# Antibody mutations against a bacterial Imm33 domain

The target is a bacterial protein containing an immunity protein Imm33 domain, and the sequence shown may be only part of it.

Target sequence: MLWNFWNAWKIRKGIKKPIIFIENAGGCICTKSIFNGKTPIKWCFRVKSVAPEDNGWRFIGKSDSESYINIAENNVFLDFNTLANIDPSILMLYNMPVGTDLYIVKDKGKIRFFKTGTKEEIEIDYRSL

The site spans target strands carrying Trp43, Phe45, Asp101, Val105, Phe114 and Lys115, a helix carrying Glu66 and Ile69, and the loop stretches Lys62–Ser65 and Thr116–Lys119. The binder is an antibody Fv, numbered sequentially along each chain.

Starting design: VH: EVQLVQSGAEVKKPGASVKVSCKASGYLSNKLPIHWVRQAPGQGLEWIGYIHPTSGDTTYARKFQGRVTMTADTSTSTVYMELSSLRSEDTAVYYCARASPLFFDAFAYWGQGTLVTVSS VL: DVQVTQSPSSLSASVGDRVTITCRSSQSLVNPEGDNELSWYLHKPGKAPQLLIYEASKRASGVPDRFSGSGSGTDFTLTISSLQPEDFATYYCQQGVTDHRTFGQGTKVEIK

Structure prediction before any mutation:
């Protein structure tokens, strides 16, 4: 499952229309550093929606400091499908419930998820996606 | 800004219990495990365990299993560590600590410490 | 549990000296992503511990350049390139590869 750097760049620039993986997926929040391609997604959690268009998903990059995350202007609201075109690993998470809090480990091309702050690996059920 | 603020010093007799609180501030106050670490006089740092504030999941060091209980109140962003069947060797400064988003395996933030004295 | 052992237990040094402290682990501290999950702390009486180094070699925010970490797998070193008066303290390594965290026994750096 090779992520094409040029396709992600084209989507970020608005040159290429994103593939819709999930109809009516809603919007989510990620840090600008993720959206701009400066860091991969590392931390993924789902909170109670704050607006009808918000699916509750929140994404923090591997290089994002707490001071960076805490600045509202460093975060963007975007379509979940748009972010999935940049990093398709988030598609595995979509149906997980509010309260989900995981970090991503990319192990030789294999995507693994762990409870944030622990060493407990979580199996993701792909059948609903 | 991230702060971990602990409850005040305690004096206890052997066999009693002590409950120390740690109130977290900041955007991520309920999102990362809170760890407890102690230092007895003349001794090194000793890890006690952690609690994840939102899920309530806990992990305790073997030495403390059966004597320590950690709980969380997410509405106040406060975690508690209760140590029972106290002995004189439990006299120590108790710290709460937390990682940062950059690294989950190390402790970027520390409470100010709570002195617990166990004396007969 | 993963054991980590520091050497030496104490040392005496003068301001300006280069100081090295070693930490040896009973098993590899490499995580699945290839990062070494070892950290170093400075601790002074009456104060909370201060994180100096995480992931074996990365300096925490605000930590002076004179502090550096190196090593991989089971063998790690903290180096203070030119000891300053404020560096007289006890130093601890800590492994984070397992949920059960463990600290080294500490290395006290004393003024000569």
């Amino acid at each position: 499952m090779l992520w094409n750097f040029w396709n992600a760049w084209k989507i970020r620039k608005g040159i290429k229309k994103p593939i819709i993986f999930i109809e009516n997926a809603g919007g989510c929040i990620c840090t600008k550093s993720i959206f701009n391609g400066k860091t991969p997604i590392k931390w993924c959690f789902r909170v109670k929606s704050v607006a009808p268009e918000d699916n509750g998903w929140r994404f923090i990059g591997k290089s994002d400091s707490e001071s960076y995350i805490n600045i509202a202007e460093n975060n963007v609201f975007l379509d979940f499908n748009t972010l999935a075109n940049i990093d398709p690993s988030i598609l595995m998470l979509y149906n997980m419930p509010v309260g989900t809090d995981l970090y991503i480990v990319k192990d030789k091309g294999k995507i693994r998820f762990f409870k944030t702050g622990t060493k407990e690996e979580i199996e993701i059920d792909y059948r609903s996606l | 800004e991230v702060q971990l603020v602990q409850s005040g010093a305690e004096v206890k007799k052997p066999g009693a219990s002590v409950k120390v609180s740690c109130k977290a501030s900041g955007y991520l106050s309920n999102k990362l495990p809170i760890h407890w670490v102690r230092q007895a006089p003349g001794q090194g740092l000793e890890w006690i365990g952690y609690i994840h504030p939102t899920s309530g999941d806990t992990t305790y060091a073997r030495k403390f299993q059966g004597r320590v209980t950690m709980t969380a109140d997410t509405s106040t962003s406060t975690v508690y560590m209760e140590l029972s069947s106290l002995r004189s060797e439990d006299t120590a400064v108790y710290y709460c600590a937390r990682a940062s988003p950059l690294f989950f395996d190390a402790f970027a933030y520390w409470g100010q410490g709570t002195l617990v004295t166990v004396s007969s | 549990d993963v054991q980590v052992t520091q050497s030496p237990s104490s040392l005496s040094a003068s301001v300006g000296d280069r100081v090295t402290i070693t930490c040896r682990s009973s098993q590899s501290l490499v995580n699945p992503e290839g990062d070494n999950e070892l950290s170093w702390y400075l601790h002074k009486p009456g104060k909370a511990p201060q994180l100096l180094i995480y992931e074996a070699s990365k300096r925490a925010s605000g930590v002076p350049d004179r502090f550096s970490g190196s090593g991989s797998g089971t063998d790690f070193t903290l180096t203070i390139s030119s000891l300053q008066p404020e560096d007289f303290a006890t130093y601890y390594c800590q492994q984070g590869v397992t949920d059960h965290r463990t600290f080294g026994q500490g290395t006290k750096v004393e003024i000569k």

All structures and effects on binding are computed, not measured, and may be mistaken. Each step makes one mutation in the template, meaning the best design so far.

## 1. Light-chain P32L

Problem: What happens when leucine replaces this CDR-L1 proline?

Solution: The modelled interface improves. Proline rests against target Asp107, whereas leucine also reaches Val105 and Phe114. The longer nonpolar side chain probably covers this hydrophobic patch of the target's strands better. P32L joins the template.

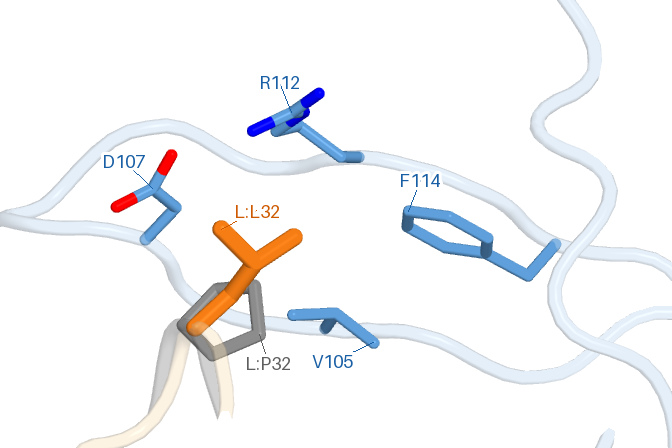
Light-chain P32L beside target Val105, Asp107 and Phe114, with the old side chain gray, the new one orange and target residues blue. In every panel, a dashed line is a polar contact in that particular model; only those that persist from model to model count as bonds in the text.

## 2. Light-chain T98E

Problem: How does a negative charge fare at this CDR-L3 position?

Solution: T98E ranks worse than the template. Threonine and glutamate both only graze target Lys119, and no salt bridge appears. The contacts leave the decline unexplained, but they show that nearby opposite charges need not pair. Threonine stays.

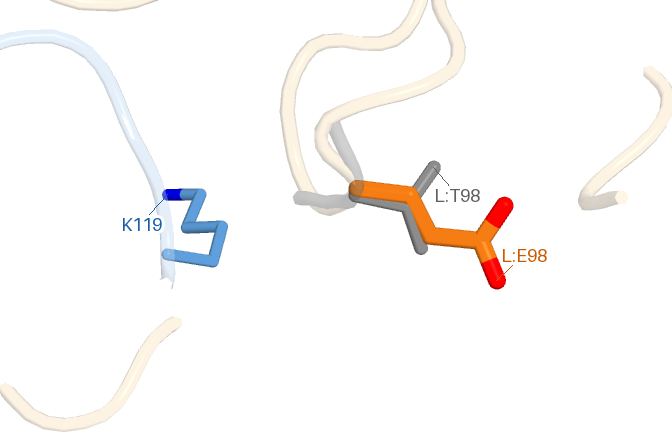
Light-chain T98E with target Lys119.

## 3. Light-chain D99Y

Problem: What follows from exchanging a CDR-L3 aspartate for tyrosine?

Solution: The calculation disfavors it. Aspartate lies against target Thr118 and Lys119 and hydrogen-bonds to the Lys119 backbone. Tyrosine shifts to Lys119 and Glu120, bonding to both backbones, while light-chain Arg101 ends up near the similarly positive target Lys119. The ring may force an arrangement that costs more than the new contacts repay. Aspartate remains.

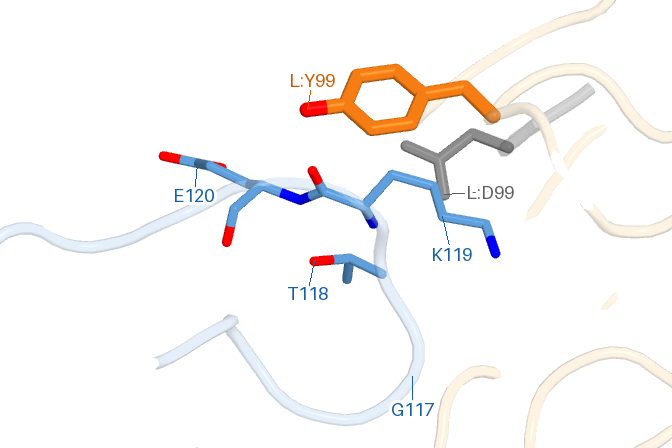
Light-chain D99Y with target Thr118, Lys119 and Glu120.

## 4. Heavy-chain S55T

Problem: Threonine adds a methyl group to this CDR-H2 serine. What is the effect?

Solution: S55T scores above the template. Serine has no consistent partner, while threonine brushes target Gly99 and Asp101. Heavy-chain His52 gains a hydrogen bond to target Asp101, although light-chain Glu37 loses its salt bridge to target Lys119. The benefit may be indirect, with the branched side chain settling the loop. S55T is carried forward.

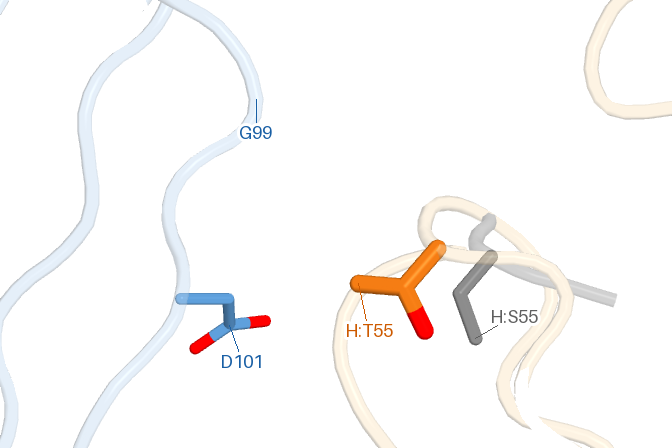
Heavy-chain S55T with target Gly99 and Asp101.

## 5. Heavy-chain D57Y

Problem: How does tyrosine compare with aspartate at this CDR-H2 position?

Solution: The modelled interface deteriorates sharply. Aspartate forms a salt bridge with target Lys115, which neutral tyrosine gives up to lie against Thr118. Heavy-chain Phe104 also loses touch with target Gly117, and light-chain Asp99 with target Thr118. The broken charge pair is the likeliest cause. The template keeps aspartate.

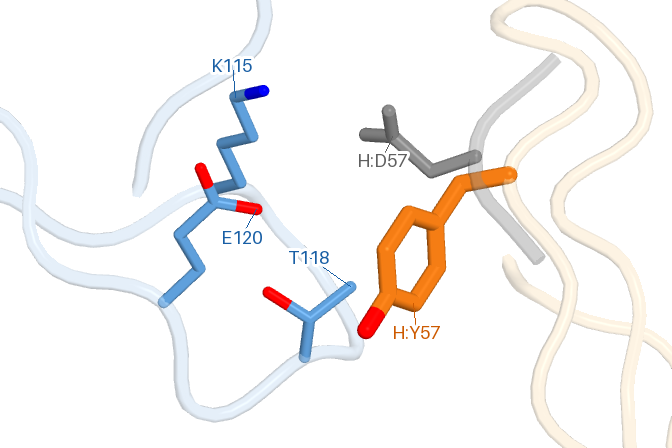
Heavy-chain D57Y with target Lys115, Thr118 and Glu120.

## 6. Heavy-chain L102T

Problem: What does a shorter, more polar threonine do in place of this CDR-H3 leucine?

Solution: The variant scores below the template. Leucine runs along target Ser63, Asp64 and Ser65, but threonine misses Ser65. Reduced coverage of that loop plausibly explains the drop, and leucine is retained.

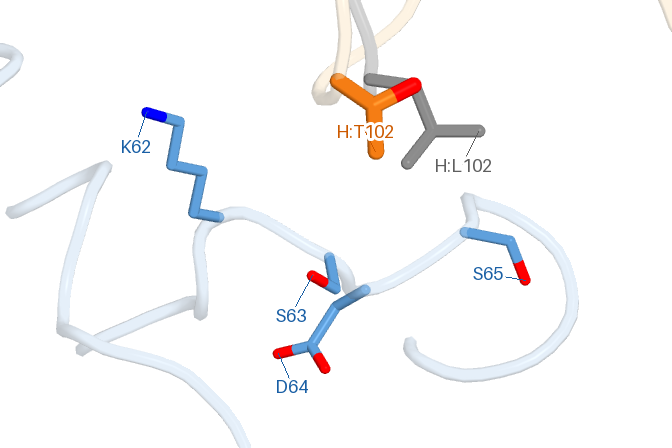
Heavy-chain L102T with target Ser63, Asp64 and Ser65.

## 7. Light-chain D99W

Problem: How does tryptophan fare in place of the CDR-L3 aspartate?

Solution: D99W ranks far worse and is dropped. Aspartate has a defined position against target Thr118 and Lys119, but the tryptophan variant cannot be placed reliably, so its contacts are unknown. Together with D99Y, this suggests that large rings fit poorly here.

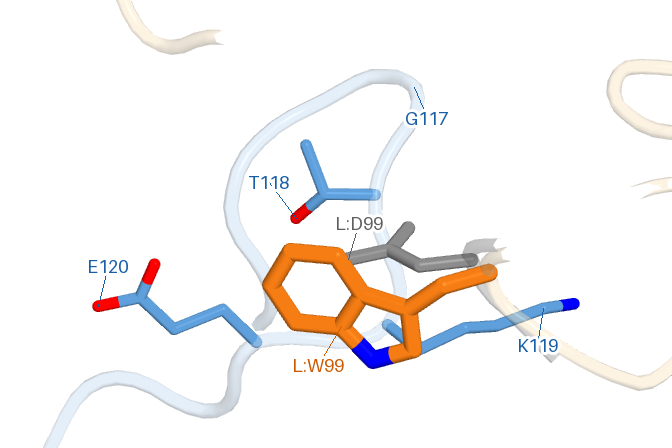
Light-chain D99W with target Gly117, Thr118, Lys119 and Glu120.

## 8. Light-chain V97I

Problem: What comes of lengthening this CDR-L3 valine to isoleucine?

Solution: The ranking is essentially unchanged. Either residue makes only glancing contact with target Lys119, so the added carbon seems to find nothing to engage. Valine stays.

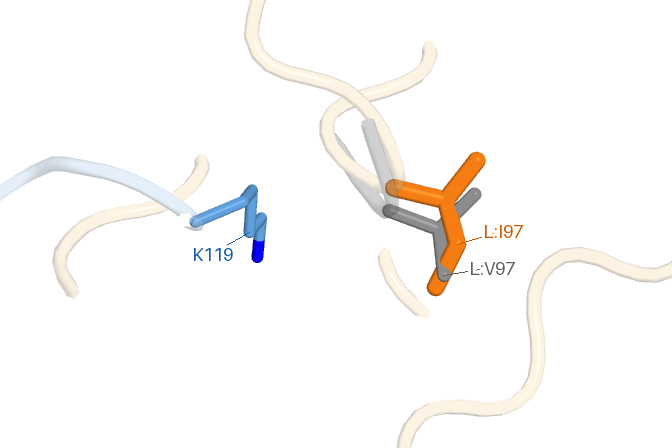
Light-chain V97I with target Lys119.

## 9. Light-chain D99T

Problem: What happens when the CDR-L3 aspartate becomes threonine?

Solution: D99T ranks about level with the template, which keeps aspartate. Threonine merely skims target Lys119, giving up the backbone hydrogen bond and the packing against Thr118. Those contacts and the negative charge therefore look dispensable, leaving bulk as the more likely trouble with tyrosine and tryptophan.

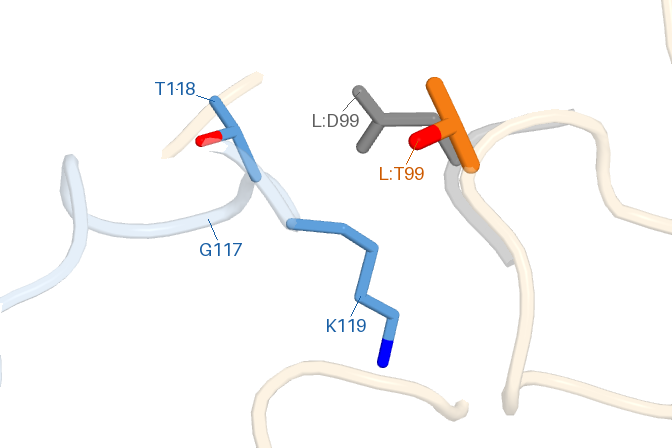
Light-chain D99T with target Gly117, Thr118 and Lys119.

## 10. Heavy-chain Y50L

Problem: How does the design respond when this CDR-H2 tyrosine becomes leucine?

Solution: The calculation has no clear preference. Tyrosine leans on target Thr118, whereas leucine scarcely reaches Gly117, so the ring's contact apparently contributes little overall. The template retains tyrosine.

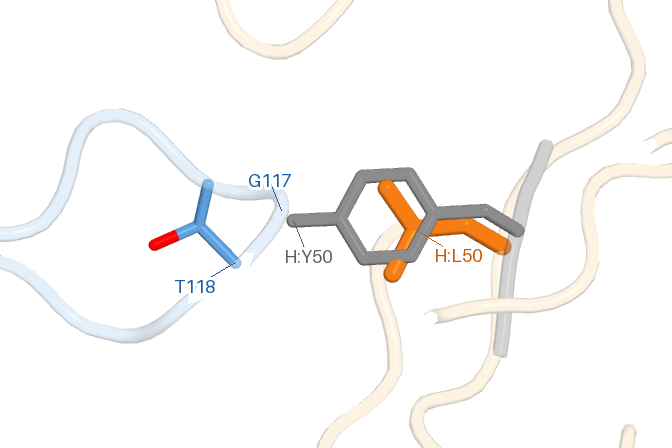
Heavy-chain Y50L with target Gly117 and Thr118.

## 11. Heavy-chain Y27W

Problem: What is the effect of enlarging this CDR-H1 tyrosine to tryptophan?

Solution: Y27W is disfavored by the calculation and set aside. Tyrosine meets Ile69 on the target helix, and tryptophan meets both Ile69 and Asn70. The wider contact does not explain the loss, though the larger ring may sit less comfortably.

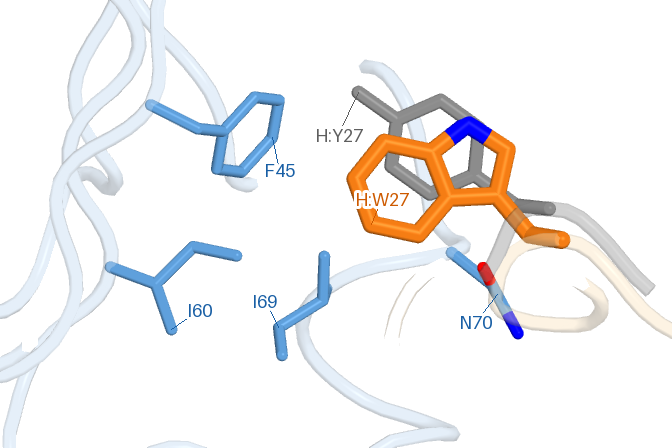
Heavy-chain Y27W with target Phe45, Ile60, Ile69 and Asn70.

## 12. Heavy-chain K31Q

Problem: What results from replacing this CDR-H1 lysine with neutral glutamine?

Solution: K31Q ranks better. Both side chains lie against target Trp43 and Phe45. Elsewhere, heavy-chain His52 and Thr54 gain packing against target Asp101 and Gly99 respectively, while heavy-chain Phe104 leaves target Gly117. Glutamine may be easier to shield from water than charged lysine, or may let CDR-H2 settle closer. The mutation enters the template.

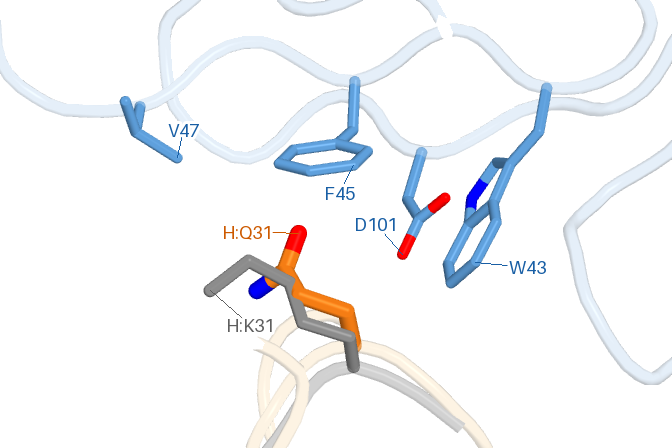
Heavy-chain K31Q with target Trp43, Phe45, Val47 and Asp101.

## 13. Heavy-chain P33L

Problem: How does leucine compare with proline at this CDR-H1 position?

Solution: The two rank about equally, and proline stays. Each touches target Gly117. With leucine, heavy-chain Phe104 regains contact with that glycine and light-chain Arg101 hydrogen-bonds to its backbone. The contacts do not reveal why these additions bring no net gain.

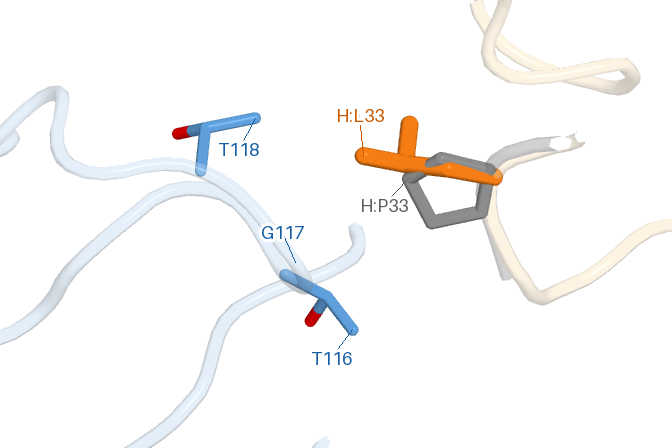
Heavy-chain P33L with target Thr116, Gly117 and Thr118.

## 14. Heavy-chain L102Q

Problem: What does glutamine do in place of the CDR-H3 leucine?

Solution: The modelled interface holds steady, and the template keeps leucine. Glutamine covers target Ser63, Asp64 and Ser65 as leucine does, adding a hydrogen bond to the Ser63 backbone. Set beside L102T, this suggests that reach matters more than hydrophobicity along this polar loop.

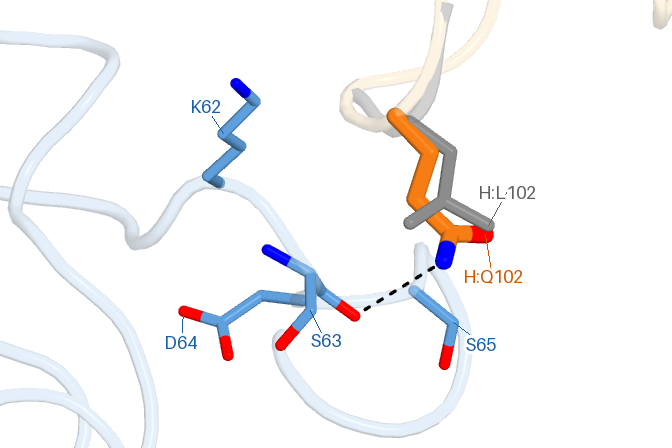
Heavy-chain L102Q with target Ser63, Asp64 and Ser65.

## What the target wants from a binder

The best design combines light-chain P32L with heavy-chain S55T and K31Q. It ranks far better than the start, and its interface is predicted with confidence.

Final design: VH: EVQLVQSGAEVKKPGASVKVSCKASGYLSNQLPIHWVRQAPGQGLEWIGYIHPTTGDTTYARKFQGRVTMTADTSTSTVYMELSSLRSEDTAVYYCARASPLFFDAFAYWGQGTLVTVSS VL: DVQVTQSPSSLSASVGDRVTITCRSSQSLVNLEGDNELSWYLHKPGKAPQLLIYEASKRASGVPDRFSGSGSGTDFTLTISSLQPEDFATYYCQQGVTDHRTFGQGTKVEIK

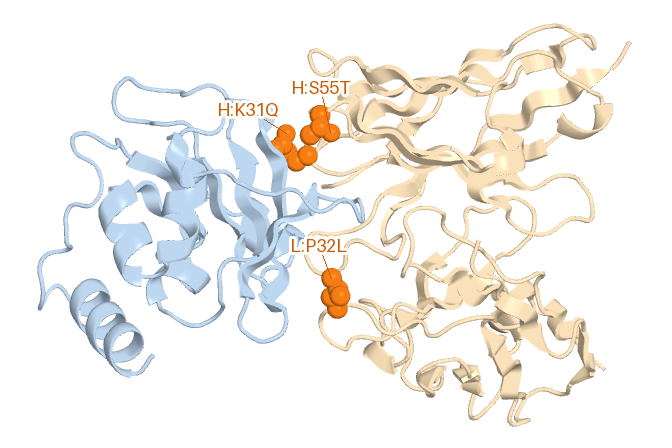
The final complex, with the target pale blue, the binder pale orange and side chains that differ from the start as orange spheres.

In this model, heavy-chain Leu28, Gln31, Leu32, Pro101 and Phe104 surround target Trp43. Heavy-chain Arg98 and Asp105 form salt bridges with target Glu66 and Lys119 respectively, and light-chain Glu33 pairs with target Lys42 and Lys62. Of these binder positions only 31 is varied, so the others' importance is inferred from structure alone.

On the heavy chain, the predictions favor an acidic side chain at 57 facing target Lys115, neutral glutamine over lysine at 31, threonine over serine at 55, and enough length at 102 to reach target Ser65. On the light chain, they favor nonpolar leucine at 32 against target Phe114 and a compact residue at 99.

They disfavor large aromatic rings at light-chain 99 and heavy-chain 57, tryptophan at heavy-chain 27, and glutamate at light-chain 98. Extra contacts alone do not guarantee better predicted binding.